Scientist: The target is a bacterial CBS domain-containing protein.

Target sequence: MRVDFERLDRMPSVKVAMTPFPFCVDADAPLSDARAMMVEHGIHHLPVTEGDRLVGVISGREVALGTAISSVRDPAREPRIRDACVLHAYVVEDTAPLDEVVLHMAEERLGSALVVRRGKLVGVFTVTDACRHLGQWLRGRFGGPLDDEVA

Starting minibinder: SEEEEEKFMEYLNKAVKEDPDILKKFYKEYLGDEDEEYDKDMEIFLKKQAAQFVKENPEVRKEYIKVLKEKGPVEALKRLLELLKEELKKNQ

Predicted structure:
Amino acid sequence: MRVDFERLDRMPSVKVAMTPFPFCVDADAPLSDARAMMVEHGIHHLPVTEGDRLVGVISGREVALGTAISSVRDPAREPRIRDACVLHAYVVEDTAPLDEVVLHMAEERLGSALVVRRGKLVGVFTVTDACRHLGQWLRGRFGGPLDDEVA
Amino acid sequence: SEEEEEKFMEYLNKAVKEDPDILKKFYKEYLGDEDEEYDKDMEIFLKKQAAQFVKENPEVRKEYIKVLKEKGPVEALKRLLELLKEELKKNQ
């Protein structure tokens, strides 16, 4: 019992491998703000927060469709991000074991995990992050033909 | 009300269970582009939009409830999606 728990405690948590403080948008912001941020940064999905708390995710297609649909309901009101966002995201605590997060993403074909600390959004861990860490680890272990010129 | 919104969601969920492709066909025929996949997120989004449309539009709600009582949840959702399609065309 105690030996197995101590081995699990040495596995790095997802927070050491994640991208901290991702681009996000406030749930009460206009829906158009999400589109602007996606265009400015070349991204297709944004975490949605209420204060620091994660309340959903919104994509470009939901912005476009939500904008169109909201105009037929009340053209005088600007639609808000909360009207179009959905909570369908892989959400993990920042203490989650990194191997479990990576394997779950692979099994479920997920592009990212949203990382929270007691419901507050603290980061994102992406397949790109995983690939970068794997590549860096392999290069350090085996010293590929492209030298380790800069740290 | 929150109770009324939950009741609409129950009927929408029942319709999707009875005809699992009903929202996917609507999305592909009218809303989506050829390269975008229909997935679970889009299903959740469309159900949310449909429920809000019924909740916020008294004339739509009256028609939805009428068809729901006469023909059941699948036909009611089909009618609701037709009404939504018509309103979207007006804003084009």

All structures and binding outcomes here come from computation, and none has been measured.

What happens if the binder goes from leucine 31 to isoleucine and glutamate 56 to arginine? Leu31 rests on the target's Leu65, and Glu56 lies against its Arg73.

Colleague: Computed binding goes down sharply, and the variant has no reliable placement on the target. Arg56 would bring a positive charge up to Arg73, so repulsion is plausible, though the branching of Ile31 could also contribute.

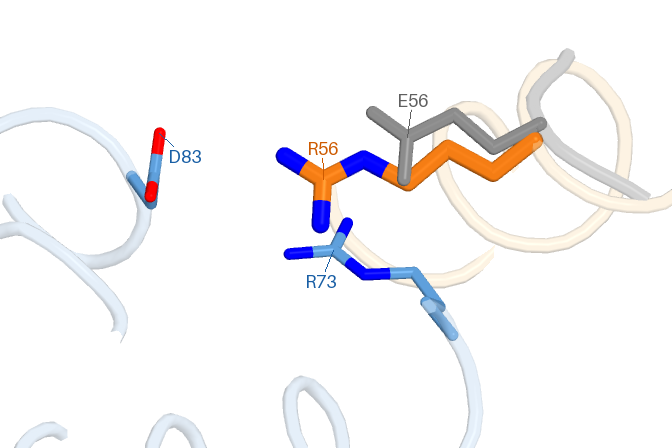
Glutamate 56 to arginine near the target's Arg73 and Asp83, overlaid on the earlier pose, with the old side chain gray, the new one orange and target residues blue. These views use one predicted model apiece and draw its polar contacts as dashes; the discussion ignores those that don't recur across predictions.

Scientist: How about aspartate 39 to glutamate with aspartate 41 to tyrosine? Asp39 forms a salt bridge with the target's Arg61, while Asp41 touches its Val86 and hydrogen-bonds to its His88.

Colleague: The calculation strongly disfavors them and leaves the binding mode uncertain. Glutamate keeps the charge but may overshoot the salt bridge, and tyrosine may be too large for its site.

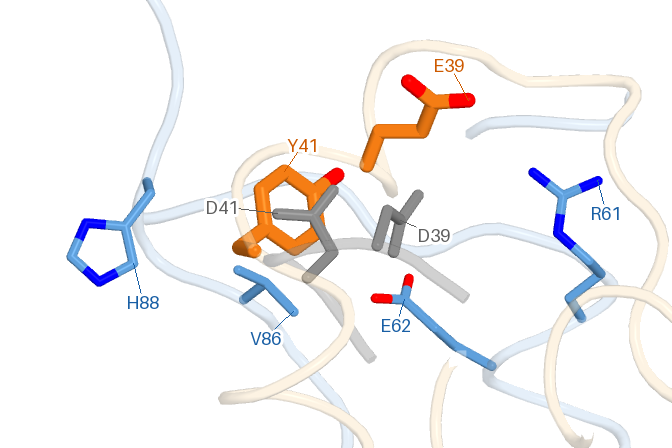
Aspartate 41 to tyrosine and aspartate 39 to glutamate, with the target's Arg61, Glu62, Val86 and His88.

Scientist: Take aspartate 39 to tyrosine and isoleucine 44 to threonine. Asp39 has that bridge to Arg61, and the binder's Ile44 leans on the target's Val86.

Colleague: This is predicted to be very damaging, with no dependable bound arrangement. Tyrosine cannot form a salt bridge, and threonine offers Val86 less nonpolar surface. Either loss could be responsible.

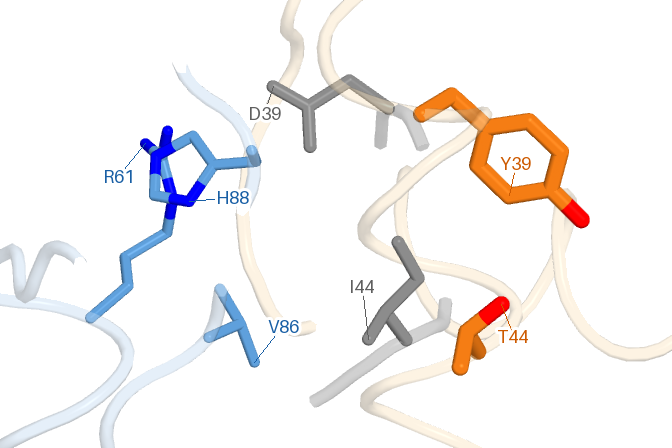
Aspartate 39 to tyrosine and isoleucine 44 to threonine, with the target's Arg61, Val86 and His88.

Scientist: And glutamine 49 to asparagine with leucine 88 to methionine? The binder's Gln49 touches the target's Ile69 and hydrogen-bonds to its Asp83 backbone. Binder Leu88 covers target Ala68 and Ile69.

Colleague: Computed binding falls a long way, and the docking becomes unclear. Asparagine is a carbon shorter and may not reach that backbone, while flexible methionine may fit the nonpolar patch less snugly.

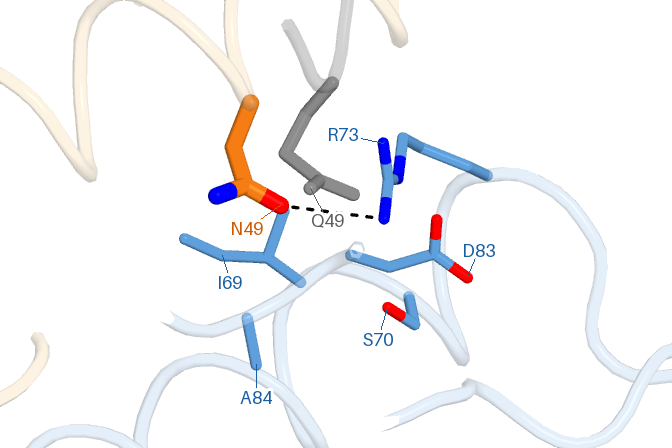
Glutamine 49 to asparagine among the target's Ile69, Ser70, Arg73, Asp83 and Ala84.

Scientist: Suppose it is glutamine 49 to methionine, plus glutamine 52 to serine. Gln49 has the contacts just mentioned, and Gln52 lies along the target's Arg73 and hydrogen-bonds to it.

Colleague: That variant is predicted to be very harmful, and no trustworthy complex emerges. Methionine has the length but lacks the amide, and serine is probably too short for Arg73. Both variants at binder position 49 would fit a need for reach and polarity together, though neither isolates it.

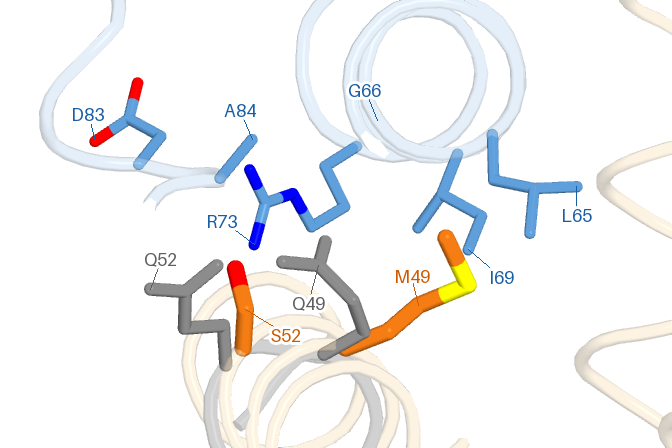
Glutamine 49 to methionine and glutamine 52 to serine, overlaid on the earlier pose, with target residues including Ile69, Arg73 and Asp83.

Scientist: What about glutamate 56 to tyrosine and glutamate 87 to isoleucine? They touch the target's Arg73 and Val72, respectively.

Colleague: They are disfavored by the calculation, and the binder's placement is in doubt. Isoleucine looks a reasonable neighbor for valine, but losing the negative charge beside Arg73 may outweigh any gain.

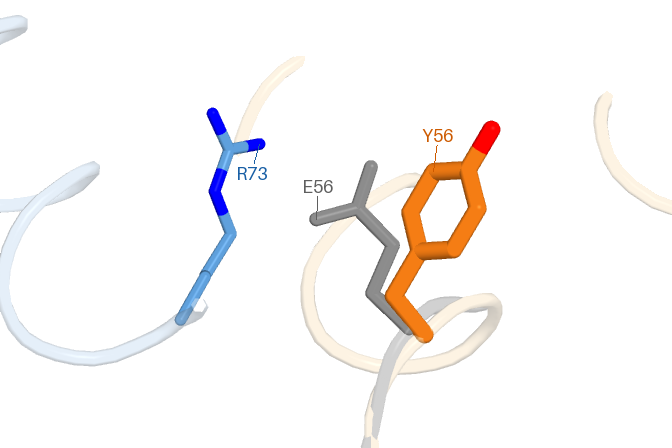
Glutamate 56 to tyrosine beside the target's Arg73, overlaid on the earlier pose.

Scientist: Consider methionine 42 to alanine with phenylalanine 45 to tyrosine. Met42 meets the target's Arg61 and Leu65, and Phe45 nestles against its Glu62, Leu65, Gly66 and Ala84.

Colleague: Computed binding drops steeply, without a credible docked structure. Alanine removes most of a contacting side chain, and tyrosine's added hydroxyl may find no room in an enclosed site.

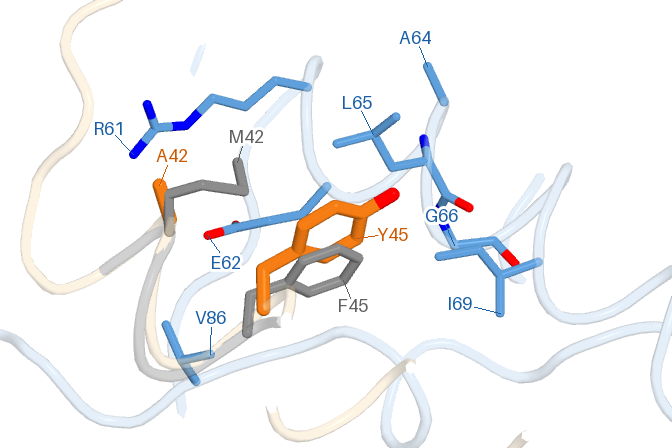
Phenylalanine 45 to tyrosine and methionine 42 to alanine, overlaid on the earlier pose, with target residues including Arg61, Glu62, Leu65 and Gly66.

Scientist: How do leucine 84 to arginine and asparagine 91 to glutamine fare? The binder's Leu84 sits on the target's Ile69, and Asn91 only grazes its Ser71 and Val72.

Colleague: They are predicted to be highly damaging, and the pose is unresolved. I suspect the charge introduced against nonpolar Ile69, but the two mutations cannot be separated.

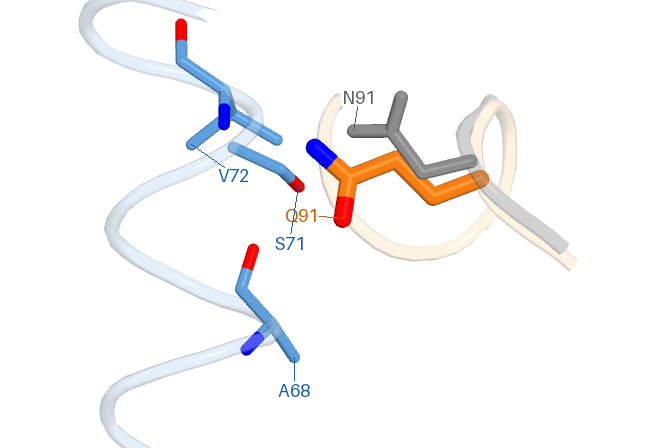
Asparagine 91 to glutamine near the target's Ala68, Ser71 and Val72, overlaid on the earlier pose.

Scientist: What of aspartate 41 to histidine and glutamate 87 to lysine? Asp41 contacts the target's Val86 and His88, and Glu87 its Val72.

Colleague: The pair is predicted to be advantageous and becomes the running best. His41 stays on Val86 and hydrogen-bonds to the target's Glu62 and His88 backbone. Lys87 still touches Val72. The binder's Lys40 and Ile44 now reach target His88, and its Leu88 trades Ala68 for Val72. Replacing an acid near Glu62 with a compact hydrogen-bond donor may explain the gain, although Lys87 could share the credit.

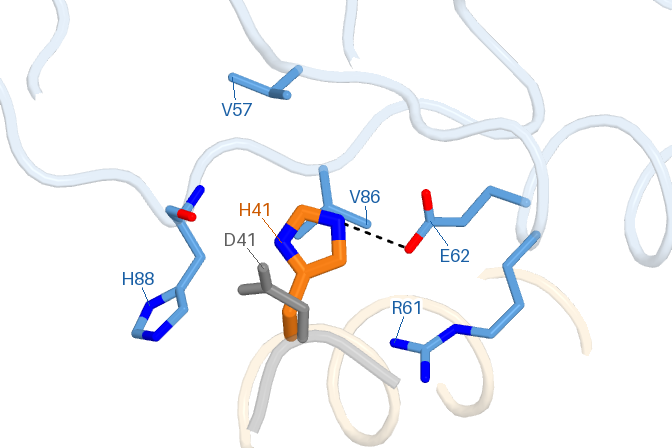
Aspartate 41 to histidine among the target's Val57, Arg61, Glu62, Val86 and His88.

Scientist: On that design, what do tyrosine 38 to proline and methionine 42 to glutamate do? Tyr38, in a loop, has no lasting target contact, and Met42 lies against the target's Arg61 and Leu65.

Colleague: Computed binding goes up, so both are carried forward. Glu42 forms a salt bridge with Arg61, hydrogen-bonds to the target's Ser59 and touches its Glu62. Pro38 just brushes target Arg61 and Arg109.

The binder also shifts. Its Phe26 and Tyr30 arrive at Leu65 as Leu31 leaves, and its Tyr27 meets Arg61, while His41 loses Val86 and the backbone bond to His88. The new charge pairing is a likely benefit, and proline may help by stiffening the loop.

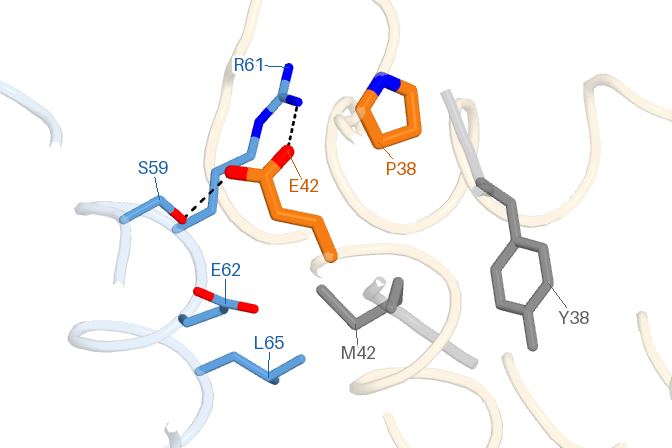
Methionine 42 to glutamate and tyrosine 38 to proline, with the target's Ser59, Arg61, Glu62 and Leu65.

Scientist: Then histidine 41 to isoleucine with glutamate 56 to asparagine? His41 now touches the target's Val57, Glu62 and His88, hydrogen-bonding to Glu62. Glu56 makes a salt bridge with its Arg73.

Colleague: The calculation disfavors this heavily and cannot place the binder with confidence. Isoleucine cannot donate the hydrogen bond and asparagine has no charge, so polar anchors are probably lost in separate regions.

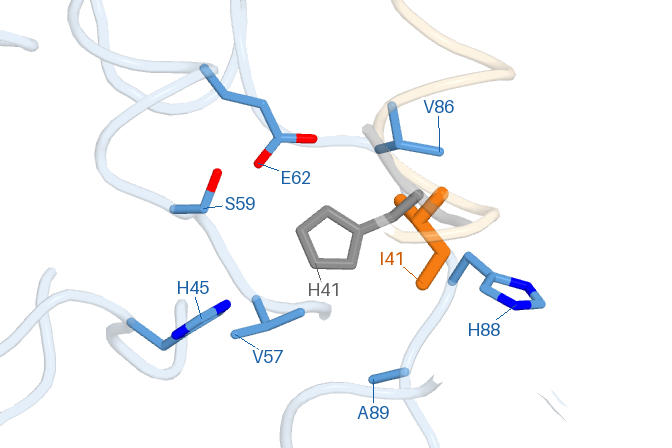
Histidine 41 to isoleucine, overlaid on the earlier pose, with target residues including Val57, Glu62, Val86 and His88.

Scientist: And glutamate 42 to aspartate with leucine 88 to arginine? Glu42 engages the target's Ser59, Arg61 and Glu62, while binder Leu88 spans its Ala68, Ile69 and Val72.

Colleague: Predicted binding goes far down, leaving no convincing pose. Aspartate may be too short to serve both Ser59 and Arg61, and arginine would put a charge on a nonpolar patch.

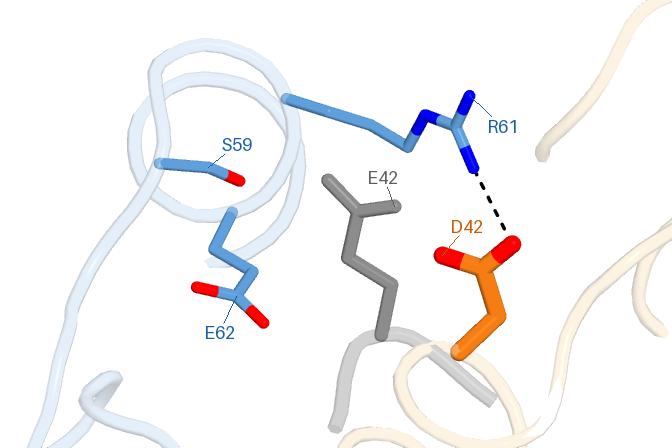
Glutamate 42 to aspartate beside the target's Ser59, Arg61 and Glu62.

Scientist: What about histidine 41 to lysine and glutamate 56 to alanine? These again replace the hydrogen-bond partner of the target's Glu62 and the salt-bridge partner of its Arg73.

Colleague: The variant is predicted to be harmful. Lys41 forms a salt bridge with Glu62, touches target Val57 and Val86 and hydrogen-bonds to the Val57 backbone, but Ala56 makes no sustained contact. The binder's Asp39 and Lys40 gain the target's Gly111 and Arg109, respectively, while Asp39 loses its bond to target His45, Glu42 loosens against Ser59, and Ile44 leaves target His88. The missing Arg73 bridge may be the main cost, since every variant replacing Glu56 fares worse, though always with a second mutation.

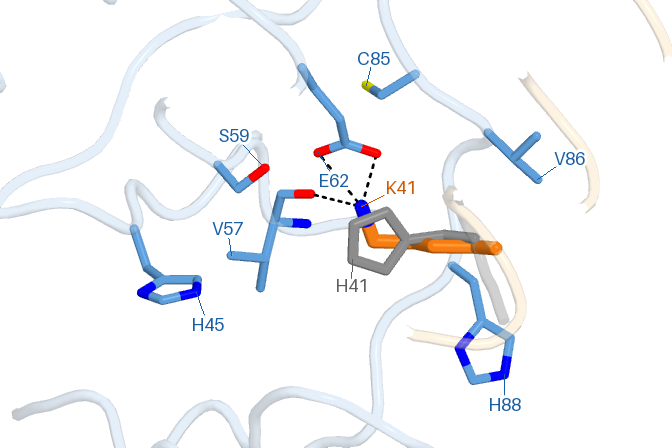
Histidine 41 to lysine, with target residues including Val57, Glu62, Val86 and His88.

Scientist: Take tyrosine 30 to lysine and lysine 87 to proline. Tyr30 rests against the target's Leu65 and Ala68, and Lys87 against its Val72.

Colleague: They are predicted to be severely damaging, with the bound geometry undetermined. Proline would likely disrupt the binder's helix, and lysine's charge is a poor match for Leu65 and Ala68.

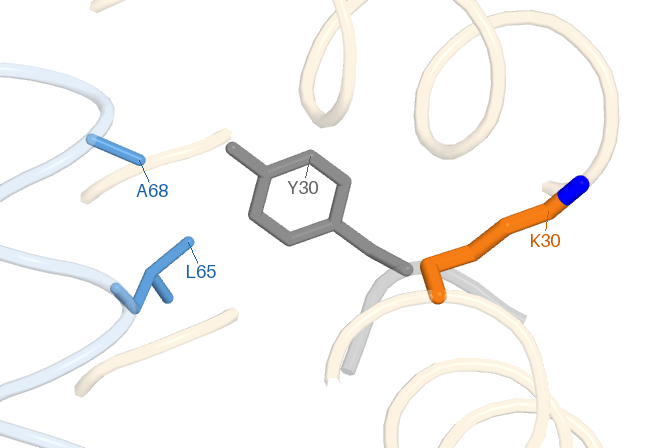
Tyrosine 30 to lysine near the target's Leu65 and Ala68.

Scientist: How about tyrosine 30 to leucine with phenylalanine 45 to methionine? Tyr30 has those same neighbors, and Phe45 contacts the target's Glu62, Leu65, Gly66, Ala84 and Val86.

Colleague: These are favored by the calculation and join the running best. Leu30 only skims Leu65. Met45 keeps Glu62, Ala84 and Val86, adds target Cys85, and gives up Leu65 and Gly66. The binder's Asp39 gains target Gly111, and its Lys40 touches Arg109, with a hydrogen bond between their backbones. Binder Phe26, Asp39 and His41 lose target Leu65, His45 and Val57, respectively.

Flexible methionine may follow this surface better than a rigid ring. The contacts don't settle it, though, and the gains at Arg109 and Gly111 also appear in the disfavored Lys41 variant.

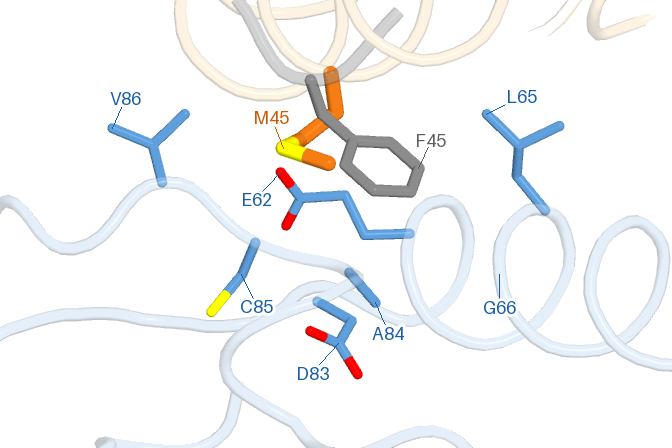
Phenylalanine 45 to methionine, with target residues including Glu62, Leu65, Ala84, Cys85 and Val86.

Scientist: Which design is best overall?

Colleague: That one. It carries Leu30, Pro38, His41, Glu42, Met45 and Lys87, has a confidently modelled interface, and is predicted to bind far better than the start.

Final sequence: SEEEEEKFMEYLNKAVKEDPDILKKFYKELLGDEDEEPDKHEEIMLKKQAAQFVKENPEVRKEYIKVLKEKGPVEALKRLLELLKEKLKKNQ

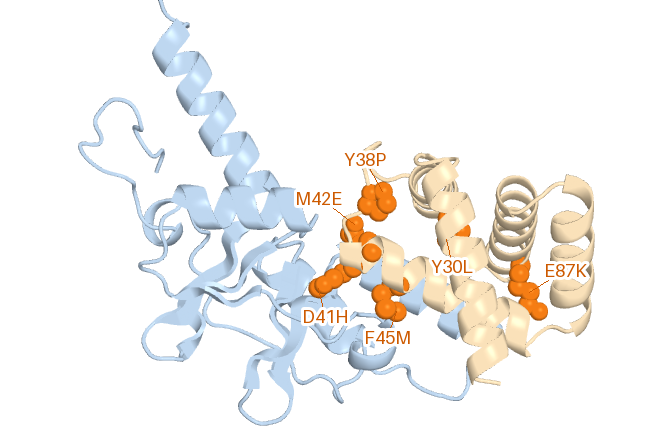
The whole final complex, with the target pale blue, the binder pale orange and side chains that differ from the start as orange spheres.

Scientist: So what does this target want from a binder?

Colleague: The predictions favor acids facing its arginines. Binder Glu42 pairs with Arg61 and reaches Ser59, Asp33 also pairs with Arg61, Glu43 with Arg109, and Glu56 with Arg73. Conversely, binder Lys40 pairs with the target's Glu108.

They also favor nonpolar cover for the target's helix, with binder Tyr27 and Leu46 on Leu65, and Leu88 on Ala68, Ile69 and Val72. Around the target's Val86, the preferred binder residues are histidine at 41, isoleucine at 44 and methionine at 45. Glutamines at 49 and 52 and aspartate at 39 look worth keeping, and lysine is accommodated at 87.

The calculations argue against shortening the polar side chains at binder positions 42, 49 and 52, removing the acid at 56, placing positive charges on the nonpolar patch from 30, 84 or 88, using tyrosine at 41 or 45, and putting proline into the helix at 87. Because the mutations come in pairs, each of these preferences remains an inference.